User: The target is a MIP18 family-like domain-containing protein.

Target sequence: MVTLAAHTLTRSLMENEAKFTWEIQKTNPEKYNDLIEALSGITDPELGYSITELGLVREIKLTEQGAYVRMILTTPYCPYGPAMLEETRKKVEKTLGVPTTMEFGVEPWTPDMMEDDLFDPEWGLLP

Starting minibinder: QYYPYYDPEEQAYYNFLRYMAFVELLNNGVSDDIIDEALDEAEDYFEENRPESPEEASEVGKEFAREYLERLRQ

Predicted starting complex, target first:
Amino acid sequence: MVTLAAHTLTRSLMENEAKFTWEIQKTNPEKYNDLIEALSGITDPELGYSITELGLVREIKLTEQGAYVRMILTTPYCPYGPAMLEETRKKVEKTLGVPTTMEFGVEPWTPDMMEDDLFDPEWGLLP
Amino acid sequence: QYYPYYDPEEQAYYNFLRYMAFVELLNNGVSDDIIDEALDEAEDYFEENRPESPEEASEVGKEFAREYLERLRQ
Repeated sequence: MVTLAAHTLTRSLMENEAKFTWEIQKTNPEKYNDLIEALSGITDPELGYSITELGLVREIKLTEQGAYVRMILTTPYCPYGPAMLEETRKKVEKTLGVPTTMEFGVEPWTPDMMEDDLFDPEWGLLP
Repeated sequence: QYYPYYDPEEQAYYNFLRYMAFVELLNNGVSDDIIDEALDEAEDYFEENRPESPEEASEVGKEFAREYLERLRQ
């Protein structure tokens, strides 16, 4: 009888952990906290949240040539886009110690890409 | 002299072109000063190629950057 309760709890915990994942999180999980710490210092000046809190970094993975990072912006009209893209590439390169290639994505950003504790659909952005 | 105006959709496509051109040049090790010079030409390239989607704008930006890189090698 313990088995059903354990399965339900395990499923709930897995749902709470995974909003989206970078490939490097799966292949080199020991690098994840270092990357989050390094990238959390890069903020969108208009929203005041970090690029990791906003979910702007869509992918990080190691490649045969080094590393790859894919990033989007909250709006196509952001004047700070180039600076954030360049700083992101530099931080990933420094953290991983390998040449890092940037890719810019054109898919639209949505608030549900933010970390779960930062946005409530009923109340909007939370402190 | 002229004062460029794009409606919001065209402005977004132009910005996607510029971001993609910036990224392509950055990935090829081009210095900030040279990237700034290249991006001064991006508006003319946009007007000649008038993309109609974000994906097309990004591809046009890559093409612009690759053509610019070829000029730098000569």

Model: All structures and binding outcomes here are predictions, with no experiment behind them.

User: What happens with Tyr19Trp and Pro54Tyr together in the binder?

Model: Tyr19, on helix 1, rests against the target's Leu73, Pro76, Pro82 and Phe104 and hydrogen-bonds to its backbone at Pro76 and Cys78. Pro54, on helix 3, touches target Val106. Computed binding goes down sharply, so the starting design remains the running best. No reliable pose emerges. Two larger rings may crowd the interface, but this candidate cannot separate their effects.

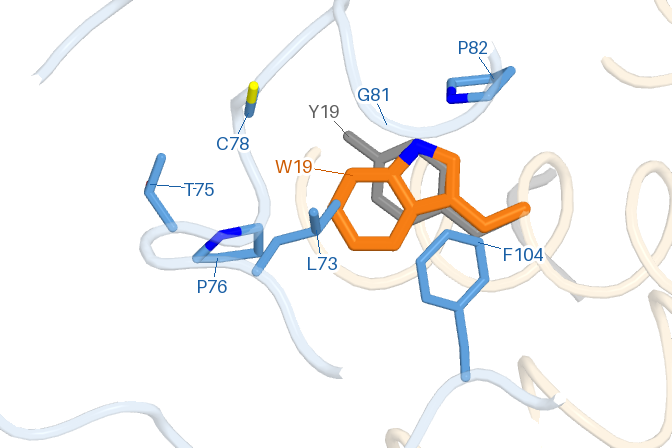
Tyr19Trp, with the old side chain gray, the new one orange and target residues, including Pro76, Cys78 and Phe104, blue. In every panel, a dashed line is a polar contact in that particular model; the text goes by what most predictions agree on, which may be fewer bonds.

User: What about Asp32Glu?

Model: The binder's Asp32, on helix 2, lies near another negative charge, target Glu86. The swap sends computed binding down. Glu32 keeps the same neighbor, and its longer reach may worsen the repulsion.

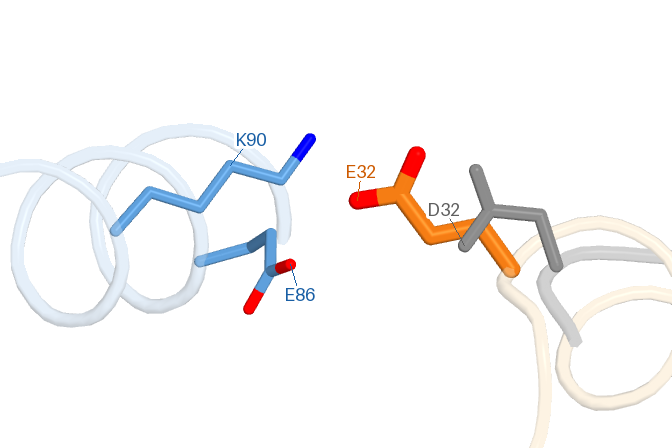
Asp32Glu with target Glu86 and Lys90.

User: How does Glu55Thr fare?

Model: Glu55, on the binder's helix 3, leans against target Val106. Computed binding falls steeply, and the binder's placement becomes uncertain. Threonine branches close to the backbone, which may suit this helix poorly.

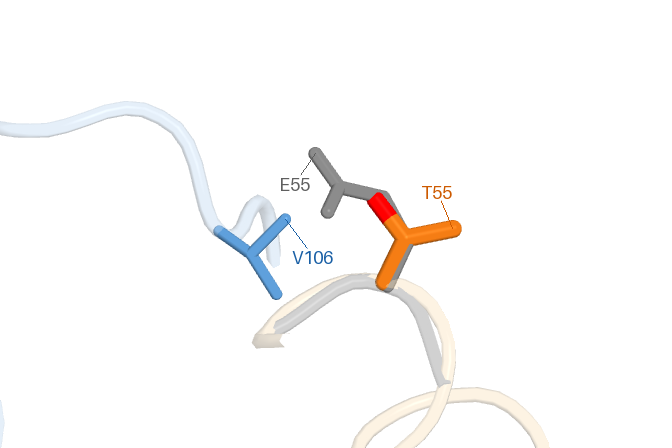
Glu55Thr laid onto the earlier design's pose, beside target Val106.

User: And Phe16Asp?

Model: The binder's Phe16, on helix 1, covers target Pro76, Phe104 and Val106. Computed binding goes down. There is no dependable pose to inspect, but a small charged group is probably a poor substitute for a ring on this nonpolar patch.

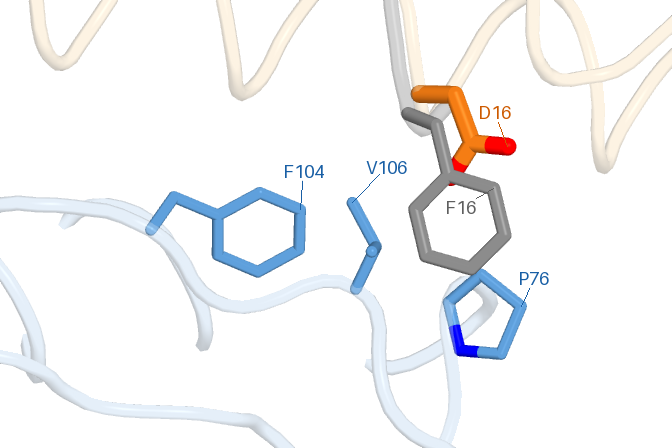
Phe16Asp with target Pro76, Phe104 and Val106.

User: What does Glu41Arg do?

Model: Glu41 sits on the binder's helix 2 and has no consistent contact with the target. Computed binding goes up, making this candidate the running best, and Arg41 is carried forward. The arginine has no lasting partner on the target either, so contacts don't explain the gain. It might improve the charge balance of a very acidic helix.

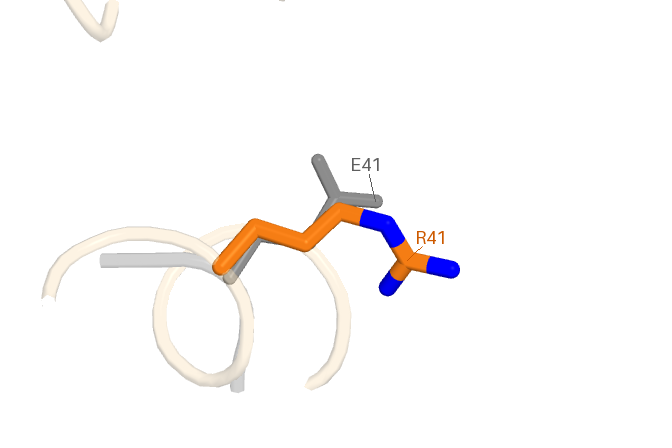
Glu41Arg, with no target residue near enough to draw.

User: Suppose Asn15Leu and Asn27Ile come together?

Model: Both are on the binder's helix 1. Asn15 touches target Pro76 and hydrogen-bonds to its backbone, while Asn27 touches target Thr101 and hydrogen-bonds to the backbone of target Met102. The result is a large drop in computed binding, with no trustworthy pose. Neither new side chain can form hydrogen bonds, a plausible cause, though neither swap can be blamed individually.

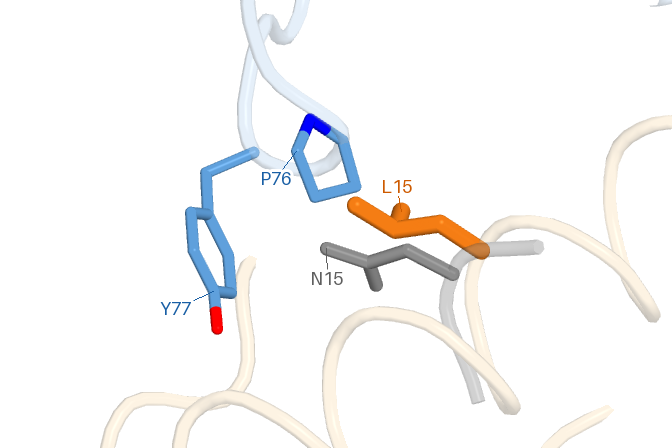
Asn15Leu with target Pro76 and Tyr77.

User: What about Glu9Arg with Tyr19Phe?

Model: On the binder's helix 1, Glu9 only grazes target Tyr77, while Tyr19 sits among nonpolar residues and bonds to the target backbone at Pro76 and Cys78. Computed binding goes far down, and the prediction settles on no clear arrangement. Phenylalanine lacks tyrosine's hydroxyl, so lost hydrogen bonds are a suspect, but the pair alone cannot establish that.

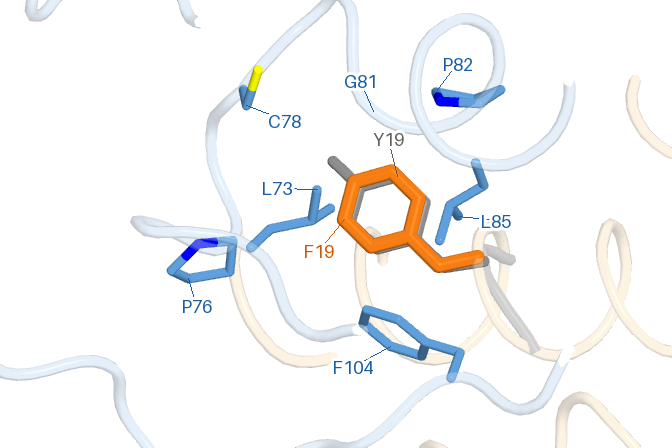
Tyr19Phe among target residues including Leu73, Pro76, Cys78 and Phe104.

User: How does Met20Trp turn out?

Model: The binder's Met20, on helix 1, lies against target Phe104. With tryptophan there, computed binding drops heavily. The complex cannot be placed with confidence; perhaps the rigid double ring is too bulky for a space that accepts flexible methionine.

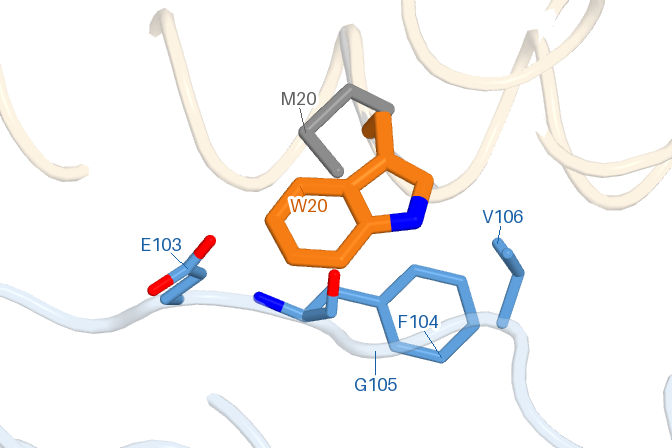
Met20Trp laid onto the earlier design's pose, near target Glu103, Phe104 and Val106.

User: And Glu9Arg by itself?

Model: The binder's Glu9 makes only glancing contact with target Tyr77. Computed binding holds about level, and the swap is not kept. Arg9 brushes the same residue just as lightly. This points to Tyr19Phe, and its missing hydroxyl, as the likely source of the earlier pair's loss.

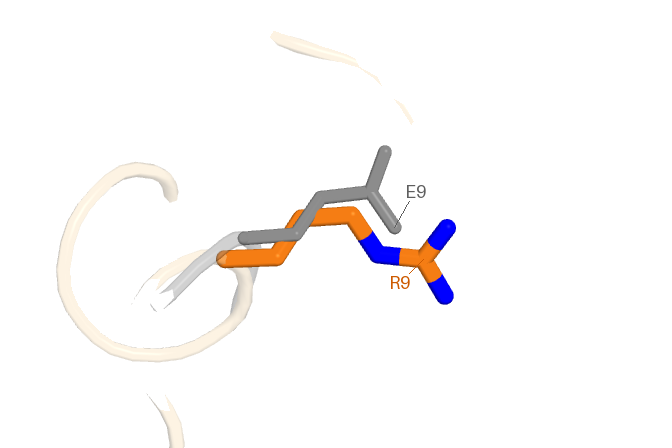
Glu9Arg, with no target residue close enough to show.

User: What comes of Phe16Tyr plus Phe22Glu?

Model: On the binder's helix 1, Phe16 meets target Pro76, Phe104 and Val106, and Phe22 meets target Pro82 and Glu86. Computed binding goes down a long way. Tyr16 retains its predecessor's partners, but Glu22 keeps only Pro82. Binder Leu26 also loses target Arg89, and binder Asp32 is no longer near target Glu86. Repulsion between the new acid and Glu86 may push this side of the interface apart, though Tyr16 could contribute.

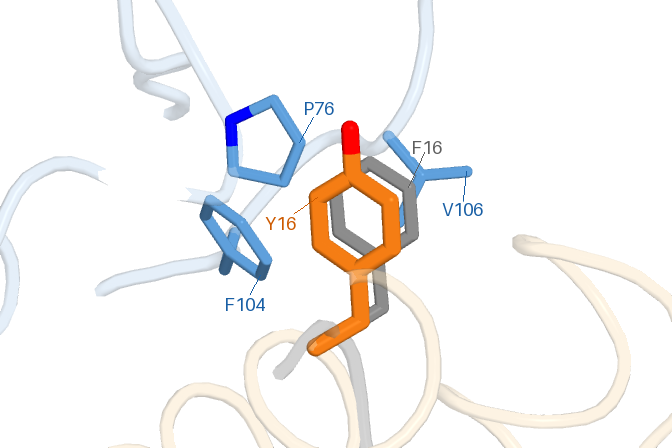
Phe16Tyr with target Pro76, Phe104 and Val106.

User: What does Tyr19Trp do alone?

Model: The binder's Tyr19 combines ring packing with hydrogen bonds to the target backbone. Replacing it brings computed binding sharply down. Trp19 still touches target Leu73, Pro76, Pro82 and Phe104, but the bonds to Pro76 and Cys78 disappear, and binder Asn15 no longer nestles against target Pro76. An aromatic ring apparently isn't enough without a well-placed hydroxyl.

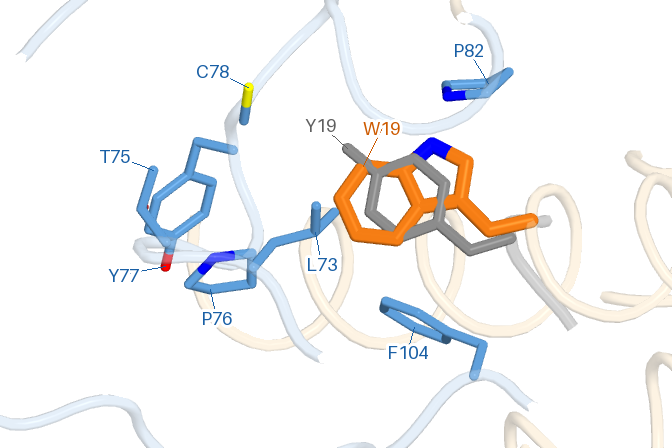
Tyr19Trp among target residues including Leu73, Pro76, Cys78 and Pro82.

User: And Phe22Asp?

Model: The binder's Phe22 lies across target Pro82 and Glu86. Computed binding takes a steep fall. Asp22 scarcely reaches Pro82, binder Leu26 again parts from target Arg89, and binder Asp32 again leaves target Glu86. The resemblance to the Glu22 candidate suggests that an acid here both gives up packing surface and repels Glu86.

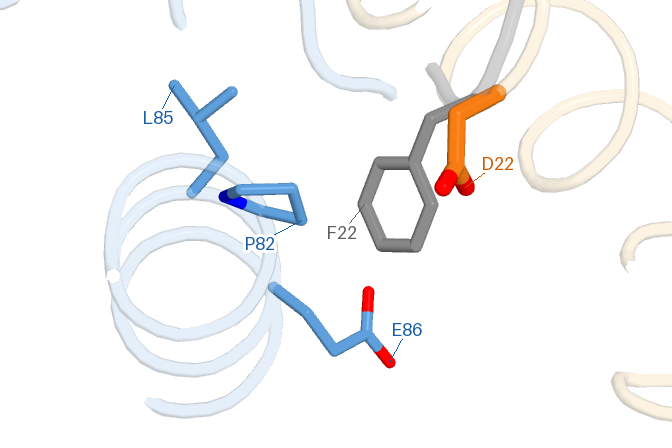
Phe22Asp with target Pro82, Leu85 and Glu86.

User: How about Glu55Met?

Model: The binder's Glu55 rests on target Val106. Computed binding goes down greatly, leaving no reliable pose. Methionine is unbranched and comfortable in helices, so branching cannot explain both this loss and threonine's. What the two swaps share is removal of a negative charge.

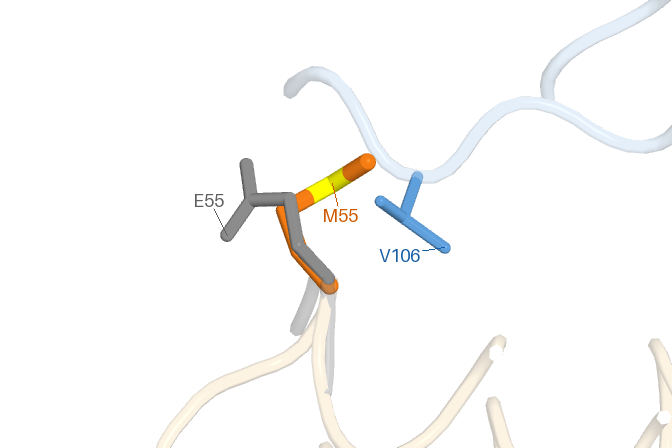
Glu55Met laid onto the earlier design's pose, next to target Val106.

User: What happens with Glu55Asp?

Model: This shortens the same binder side chain that lies against target Val106. Computed binding is essentially unchanged, and the running best keeps Glu55. Asp55 only skims the valine, so the charge seems to matter more than the packing, although the contacts don't reveal why.

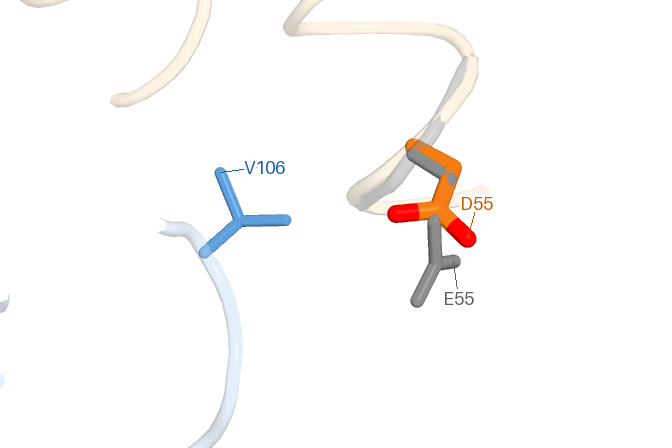
Glu55Asp beside target Val106.

User: What about Ser58Ala?

Model: Ser58, on the binder's helix 3, makes faint contact with target Val106. Up goes computed binding, and Ala58 joins Arg41 in the running best. The contact stays faint, offering little explanation. Alanine favors helices and may steady this one, or may sit more comfortably near a nonpolar surface.

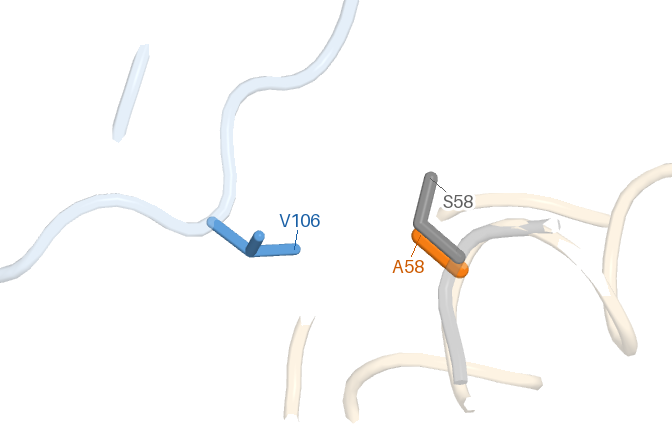
Ser58Ala near target Val106.

User: And Met20Ala with Tyr68Trp?

Model: The binder's Met20 presses against target Phe104, while its Tyr68, on helix 3, has no regular contact with the target. Computed binding goes up, and both swaps enter the running best. Ala20 only brushes Phe104, and Trp68 finds no steady partner. Elsewhere, binder Tyr19 and Val23 gain contact with target Leu85, and binder Lys62 forms a salt bridge with target Glu103. A smaller residue at 20 may let the helix settle closer, which fits the loss with tryptophan there, but neither swap is tested alone.

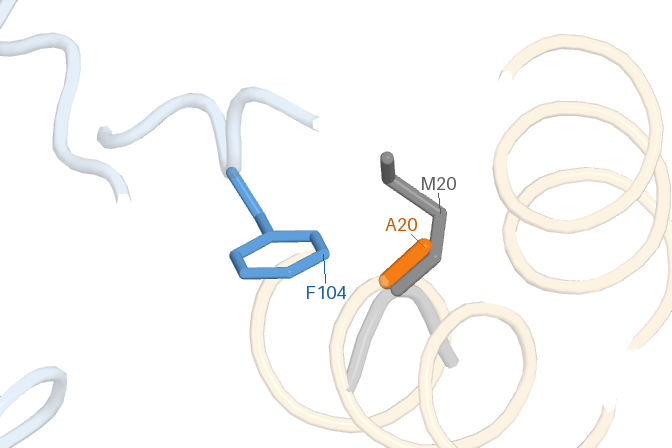
Met20Ala beside target Phe104.

User: Which design comes out best overall?

Model: The one carrying Met20Ala, Glu41Arg, Ser58Ala and Tyr68Trp. Its computed binding is far above the start's, and its interface is predicted with confidence.

Final sequence: QYYPYYDPEEQAYYNFLRYAAFVELLNNGVSDDIIDEALDRAEDYFEENRPESPEEAAEVGKEFAREWLERLRQ

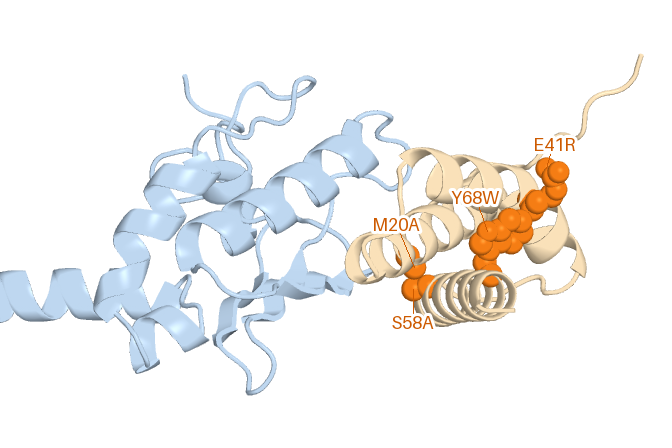
The whole final complex, with the target pale blue, the binder pale orange and side chains that differ from the start as orange spheres.

User: What does this target want from a binder?

Model: The predictions favor an interface carried by the binder's helix 1. Position 19 calls for tyrosine, whose ring fits among target Leu73, Pro76, Pro82, Leu85 and Phe104 while its hydroxyl appears to secure the target backbone. Phenylalanine suits binder position 16, over target Pro76, Phe104 and Val106, and position 22, over target Pro82 and Glu86. The binder's asparagines at 15 and 27 add hydrogen bonds to the target backbone and are worth keeping, at least as a pair.

Elsewhere on the binder, the predictions favor an acid at 55, alanine at 58 and arginine at 41, for reasons the contacts leave open. Alanine at 20 is favored together with tryptophan at 68, and position 9 accepts either glutamate or arginine.

To preserve computed binding, avoid acids at binder positions 16 and 22, tryptophan at 19 or 20, and lengthening Asp32 to glutamate near target Glu86. The predictions also argue against removing the hydroxyl at 19, making both 15 and 27 nonpolar, or giving up the negative charge at 55.